# A minibinder at the surface of a FeoA domain

The starting design was an 80-residue minibinder, modelled with two helices and its C-terminal loop against a FeoA domain protein from Veillonellaceae.

Target sequence: MPLSMLQRGESGVVKSIHGKQKDIRHLADLGVVVGATVKAVNEIEGNIIIEVKGSRLAMNKIMANRIILDV

Starting design: DEVLSDAEHERLIRRVASDFAREQRAKARSPDDLRHVRIKVEHVRQILRSVARRIPRRRAFLQRLRRFVEAFKDAAVVPN

On binder helix 2, Ile47 lay against target Asn47, while Val51 touched target Glu45 and Arg54 formed a salt bridge with it. On helix 3, Arg64 and Phe68 rested on target Ile44, and Phe72 on target Ile49 and Ala58. In the loop, Ala76 and Val78 made backbone hydrogen bonds to the target strand bearing Arg56 and Ala58.

All structures and effects described here were computed, not measured. Each round compared a variant with the reference, the best design up to that point, and substitutions always refer to the binder.

## The helices and the adjoining loop

Following Ile47Tyr/Arg54Asp/Phe72Leu in round 1, predicted binding was reduced. The variant could not be placed reliably on the target. Asp54 would have put like charge beside target Glu45, and Leu72 offered less surface than phenylalanine, but the substitutions' effects could not be separated.

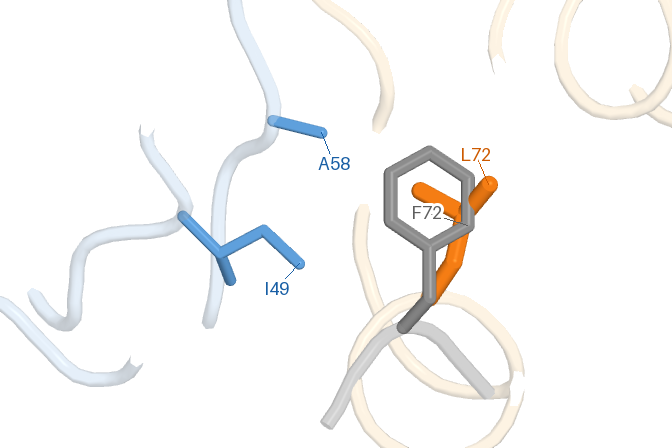
Phe72Leu beside target Ile49 and Ala58, with the old side chain gray, the new one orange and target residues blue. Dashes in these pictures mark polar contacts in a single prediction; the discussion ignores those that don't recur across predictions.

In round 2, Phe72Glu was predicted to be a strongly affinity-reducing change. The ring had covered target Ile49 and Ala58, and with glutamate no dependable complex emerged. This nonpolar patch probably could not compensate a carboxylate for the loss of surrounding water.

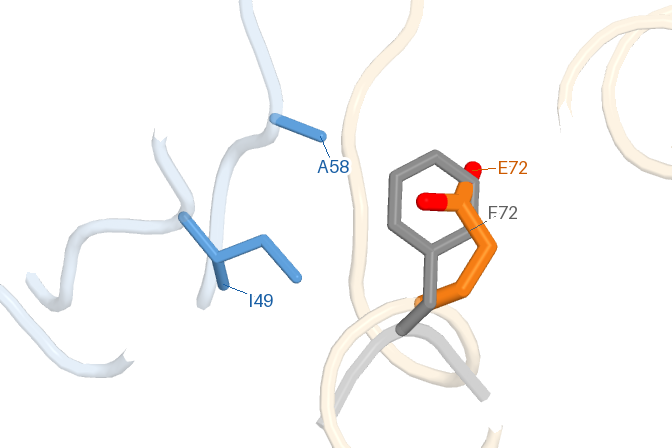
Phe72Glu laid onto the reference pose, with target Ile49 and Ala58.

Round 3 assessed Leu12Tyr/Asp74Glu, whose computed binding was weaker than that of the reference. Binder Leu12 had made no steady target contact, and Asp74 had only grazed target Arg56. The variant's position was uncertain, and the contacts did not explain the loss.

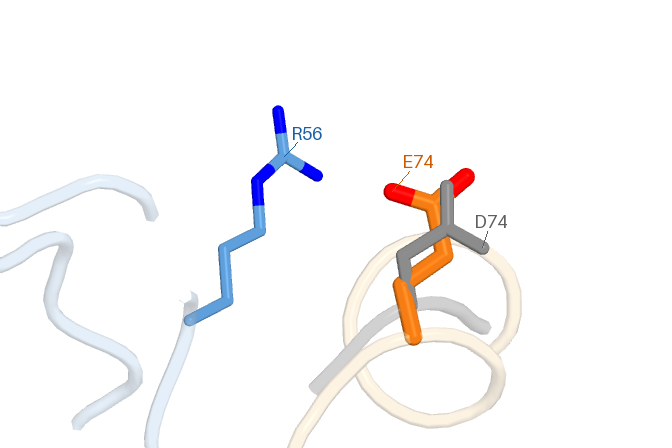
Asp74Glu beside target Arg56.

When Val51Lys/Arg64Pro/Pro79Ser was applied in round 4, predicted binding went down. The original residues had touched target Glu45, Ile44 and His26, respectively, and their replacements could not be located with confidence. Proline lacks a backbone amide hydrogen and may have disturbed helix 3, although it was not tested alone.

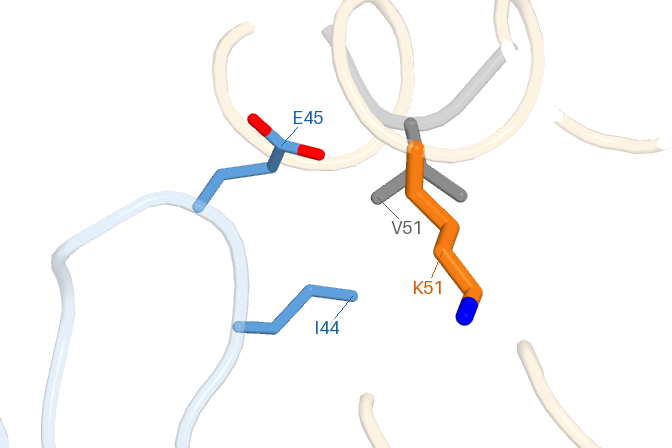
Val51Lys laid onto the reference pose, with target Ile44 and Glu45.

Round 5 set Ser50Arg/Val51Asn/Glu70Tyr against the reference, and its modelled binding was inferior. Of the replaced residues, only Val51 had steadily touched the target, at Glu45. Asparagine is more polar and may have packed poorly there, but no trustworthy structure was available to confirm this.

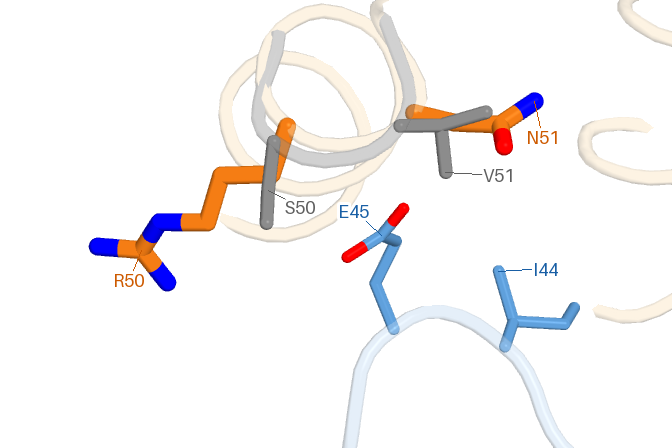
Val51Asn and Ser50Arg with target Ile44 and Glu45.

Carrying Arg54Asn/Phe68Gly in round 6, the binder formed a predicted interaction that roughly matched the reference, which was retained. The salt bridge to target Glu45 disappeared, Gly68 scarcely reached target Ile44, and binder Arg64 lost its contact with that residue. These interactions therefore seemed dispensable in the starting design.

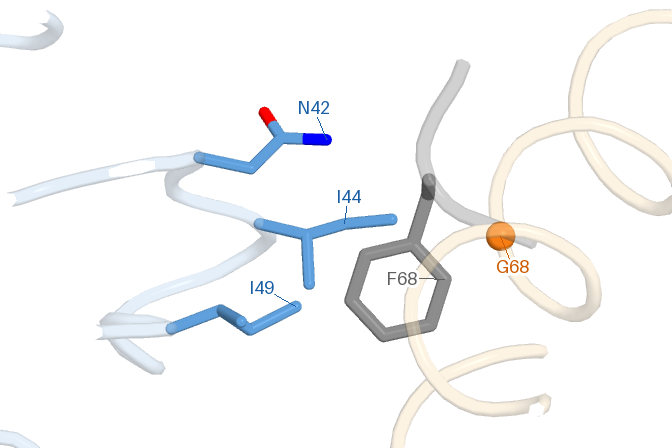
Phe68Gly with target Asn42, Ile44 and Ile49.

## The loop along the target strand

Following His43Ser/Ala75Glu in round 7, predicted binding was greatly reduced. Binder His43 had lacked a steady partner, whereas Ala75 had nestled against target Arg56 and Leu57. The variant found no convincing placement. Glutamate may have been too large for the site, despite the positive charge nearby.

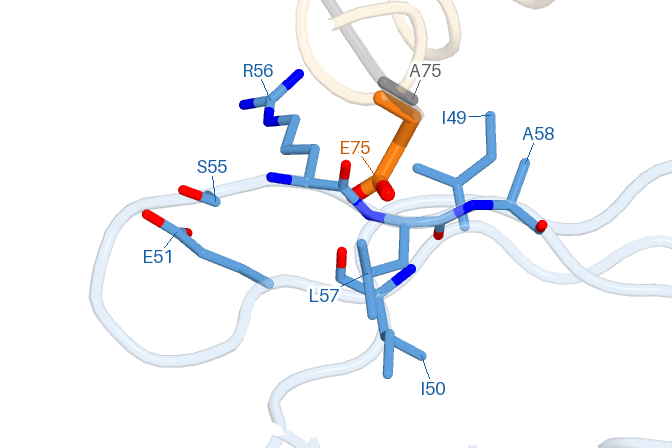
Ala75Glu laid onto the reference pose, with target residues including Arg56, Leu57 and Ala58.

In round 8, Phe68Gln/Val78Ala was computed to be an affinity-reducing change. Binder Val78 had sat among target Leu27, Met59 and Met63, a hydrophobic cluster that alanine would fill less well. The new geometry was uncertain, but since round 6 had tolerated loss of the Phe68 ring, Val78Ala was the likelier cause.

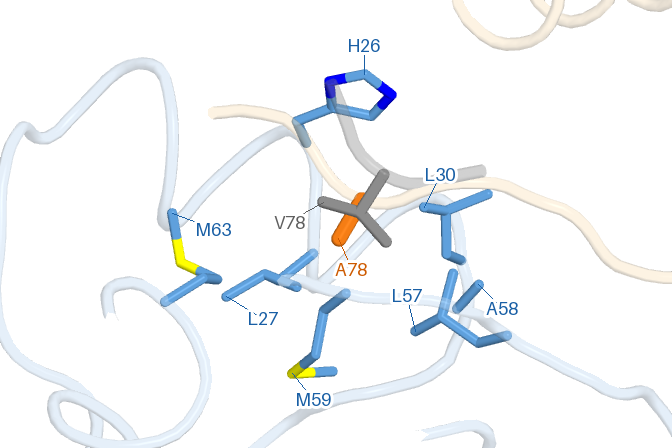
Val78Ala with target residues including Leu27, Met59 and Met63.

Round 9 assessed Leu48Ala/Ala76Ile, whose predicted binding was far stronger than that of the reference. Ile76 kept the backbone hydrogen bonds to target Arg56 and Ala58 and added packing against target Leu57, which binder Val78 now touched too. A β-branched side chain favors an extended backbone, so isoleucine plausibly steadied the strand pairing while burying more nonpolar surface. Binder position 48 had no steady target contact before or after, though an indirect contribution remained possible. The variant became the reference.

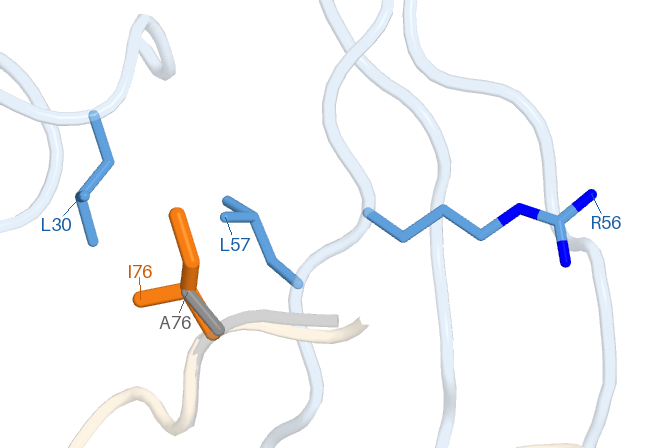
Ala76Ile with target Leu30, Arg56 and Leu57.

When Phe72Arg/Val77Arg was applied in round 10, computed binding fell steeply. Binder Phe72 had rested on target Ala58, which Val77 had only brushed, and the variant could not be positioned reliably. As in round 2, a charge at position 72 probably suited the nonpolar site poorly, although Arg77 may have contributed.

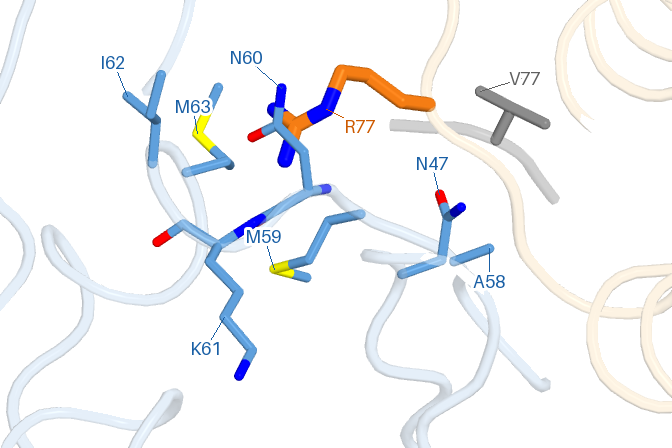
Val77Arg laid onto the reference pose, with target residues including Ala58, Met59 and Asn60.

Round 11 set Ala75Asp/Asn80Ser against the reference, and its predicted binding was far inferior. Binder Ala75 had lain against target Arg56, while Asn80 had merely skimmed target Asn60, Ile62 and Met63. No well-defined complex resulted. Together with round 7, this suggested that position 75 accepted acidic residues poorly, though neither round isolated it.

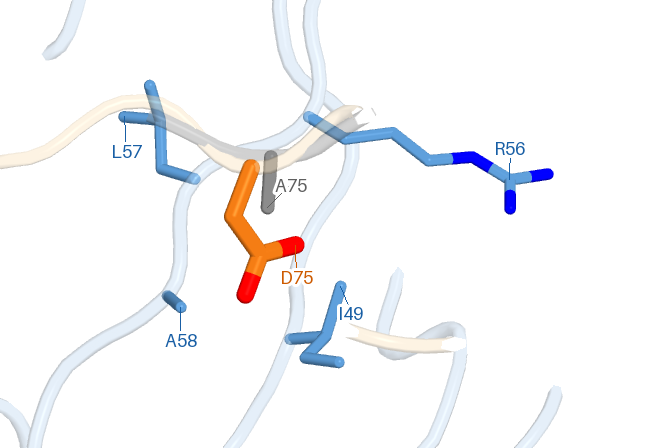
Ala75Asp laid onto the reference pose, with target Ile49, Arg56, Leu57 and Ala58.

Carrying Phe68Ala/Asp74Thr/Val78Arg in round 12, the binder formed a much weaker predicted interaction than the reference. It shifted on the target, and Arg78 hydrogen-bonded to the backbone of target Gly54 instead of occupying the hydrophobic cluster. Ala68 met target Glu45 in place of Ile44, Thr74 had no steady partner, and Ile76 lost its backbone bond to target Arg56. New contacts from helix 2 evidently did not compensate. The cost of burying a charge at position 78 was a plausible cause.

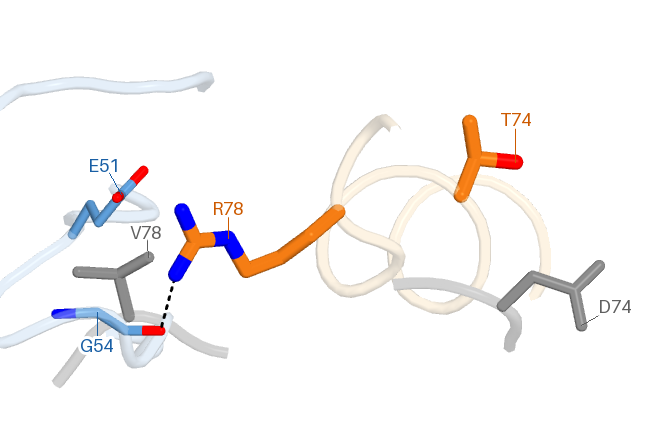
Val78Arg and Asp74Thr with target Glu51 and Gly54, the old binder laid onto the new pose.

## The helical face opposite target Ile44 and Glu45

Following Arg54Leu in round 13, predicted binding was enhanced, and the variant became the reference. Leucine gave up the salt bridge to target Glu45 but still leaned against that residue. An exposed ion pair often contributes little net stability, so compact packing may have served better here, in keeping with the bridge's apparent dispensability in round 6.

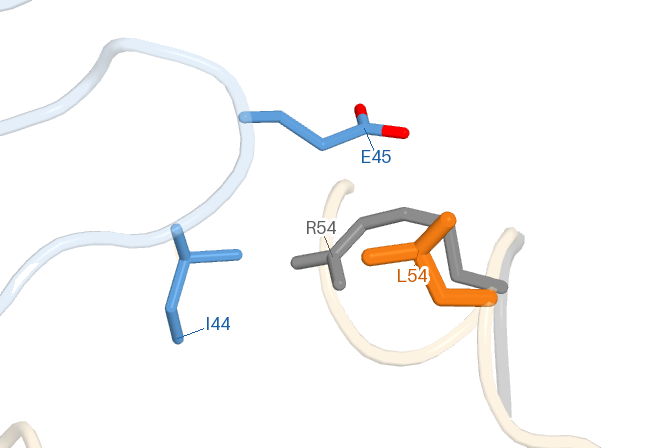
Arg54Leu with target Ile44 and Glu45, the old binder laid onto the new pose.

In round 14, His43Ser/Val51Phe was modelled as an affinity-reducing change. Binder His43 touched target Met59 in this reference, and serine lost that contact. Phe51 stayed against target Ile44, as valine had, but binder Ile47 left target Asn47, and binder Arg64 lost hydrogen bonds to target Asn42 and Glu43. The larger ring may have displaced the helices, and gains such as a bond from binder Ser50 to target Glu45 apparently fell short.

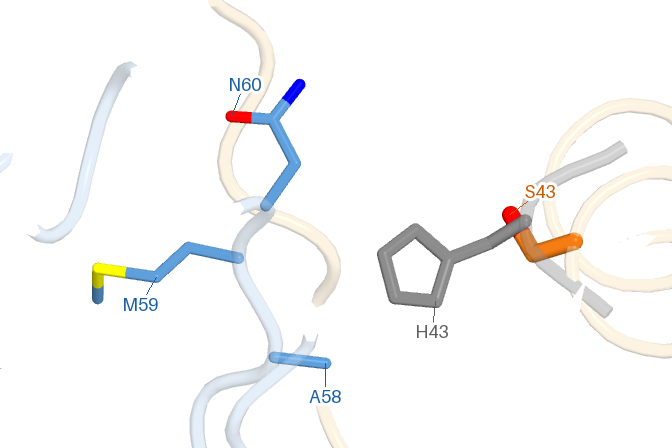
His43Ser with target Ala58, Met59 and Asn60.

Round 15 assessed His43Phe/Phe68Ile, whose computed binding was weaker than that of the reference. Binder position 43 exchanged target Met59 for Asn47. Ile68 touched target Ile44 and Glu45, whereas the ring had spanned target Asn42, Ile44 and Ile49. Binder Ile47 and Val51 also moved to target Glu45, while Leu54 left it. Neither substitution could be blamed alone.

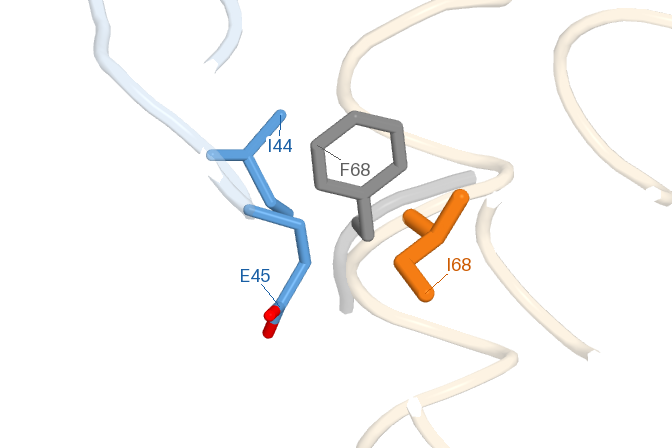
Phe68Ile with target Ile44 and Glu45, the old binder laid onto the new pose.

When Asp32Arg/Leu54Arg/Phe68Ile was applied in round 16, predicted binding went up, and the variant became the reference. The binder shifted, with Ile47, Val51 and Ile68 again gathered around target Glu45. This time Arg54 formed a salt bridge to it, and binder His43 left target Met59 to hydrogen-bond with target Asn47. Arg32 lightly touched target Asp29 and Leu30, where aspartate had made no steady contact. These polar partners may explain the contrast with round 15, but the gain belonged to the combination.

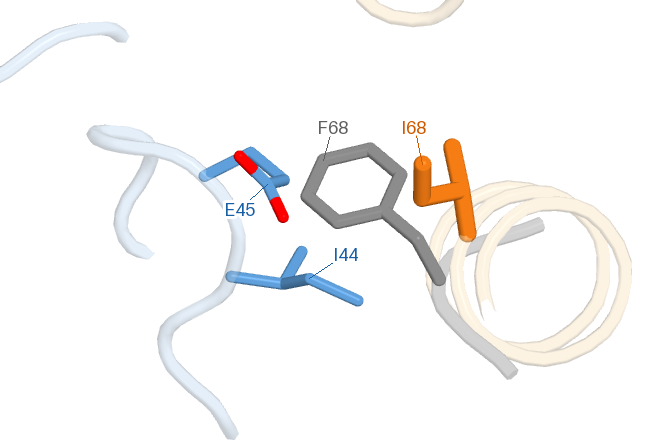
Phe68Ile beside target Ile44 and Glu45, with the previous binder superimposed on the new pose.

Round 17 set Ile47Leu against the reference, and its predicted binding was essentially indistinguishable. Leucine lay against target Glu45 as isoleucine had, suggesting that the branching of this side chain mattered little. Ile47 was retained.

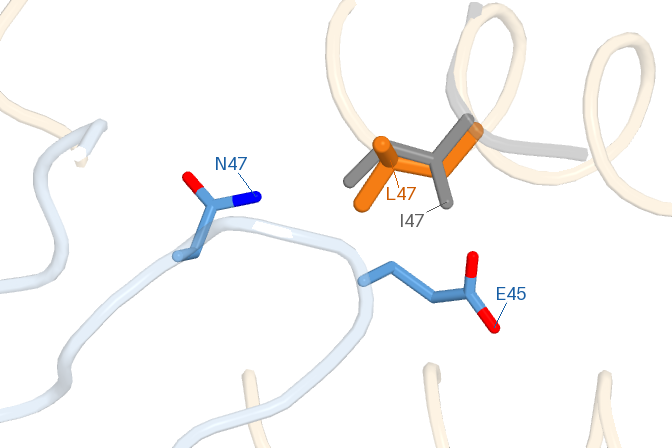
Ile47Leu with target Glu45 and Asn47.

Carrying Ile47Val in round 18, the binder formed a modelled interaction that about matched the reference, which again stood. The shorter side chain still reached target Glu45, so a modest aliphatic group appeared sufficient.

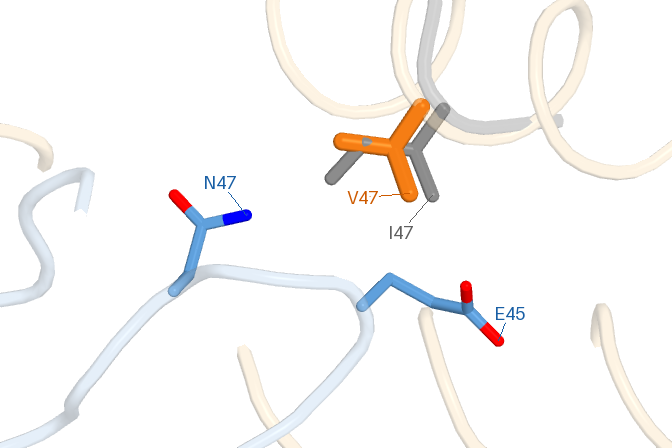
Ile47Val with target Glu45 and Asn47.

## The interface as a whole

The best design was that of round 16, which differed from the start by Asp32Arg/Leu48Ala/Phe68Ile/Ala76Ile. Its predicted binding was far stronger than that of the starting design, and its interface was modelled with confidence.

Final design: DEVLSDAEHERLIRRVASDFAREQRAKARSPRDLRHVRIKVEHVRQIARSVARRIPRRRAFLQRLRRIVEAFKDAIVVPN

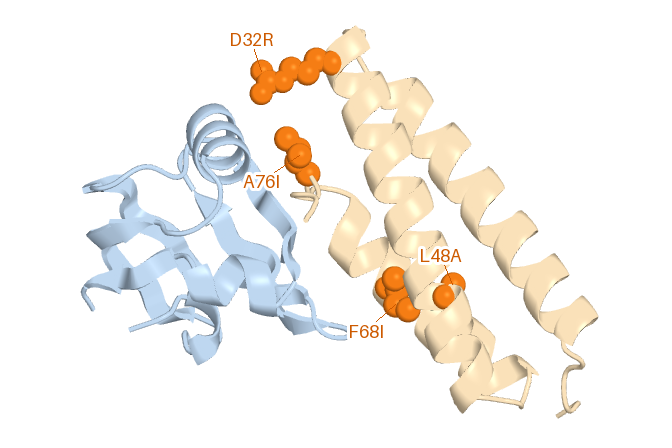
The final complex, with the target pale blue, the binder pale orange and side chains that differ from the start as orange spheres.

The predictions favored a binder loop paired through its backbone with target Arg56 and Ala58 and supported by nonpolar side chains. These were isoleucine at 76, finally against target Leu30; valine at 78, among target Leu27, Leu57, Met59 and Met63; and a small alanine at 75. Nearby, binder Phe72 covered target Ile44, Asn47 and Ala58.

On the helices, the favored arrangement surrounded target Glu45 with aliphatic residues at binder positions 47, 51 and 68 and salt bridges from Arg54 and Arg64, while His43 bonded to target Asn47. Position 47 accepted isoleucine, leucine or valine, whereas the preferences at 54 and 68 seemed to depend on the accompanying residues.

The predictions argued most directly against charge at binder position 72. Combined substitutions also counselled against acidic residues at 75, alanine or arginine at 78, proline within helix 3, and the replacements tried for His43 and Val51.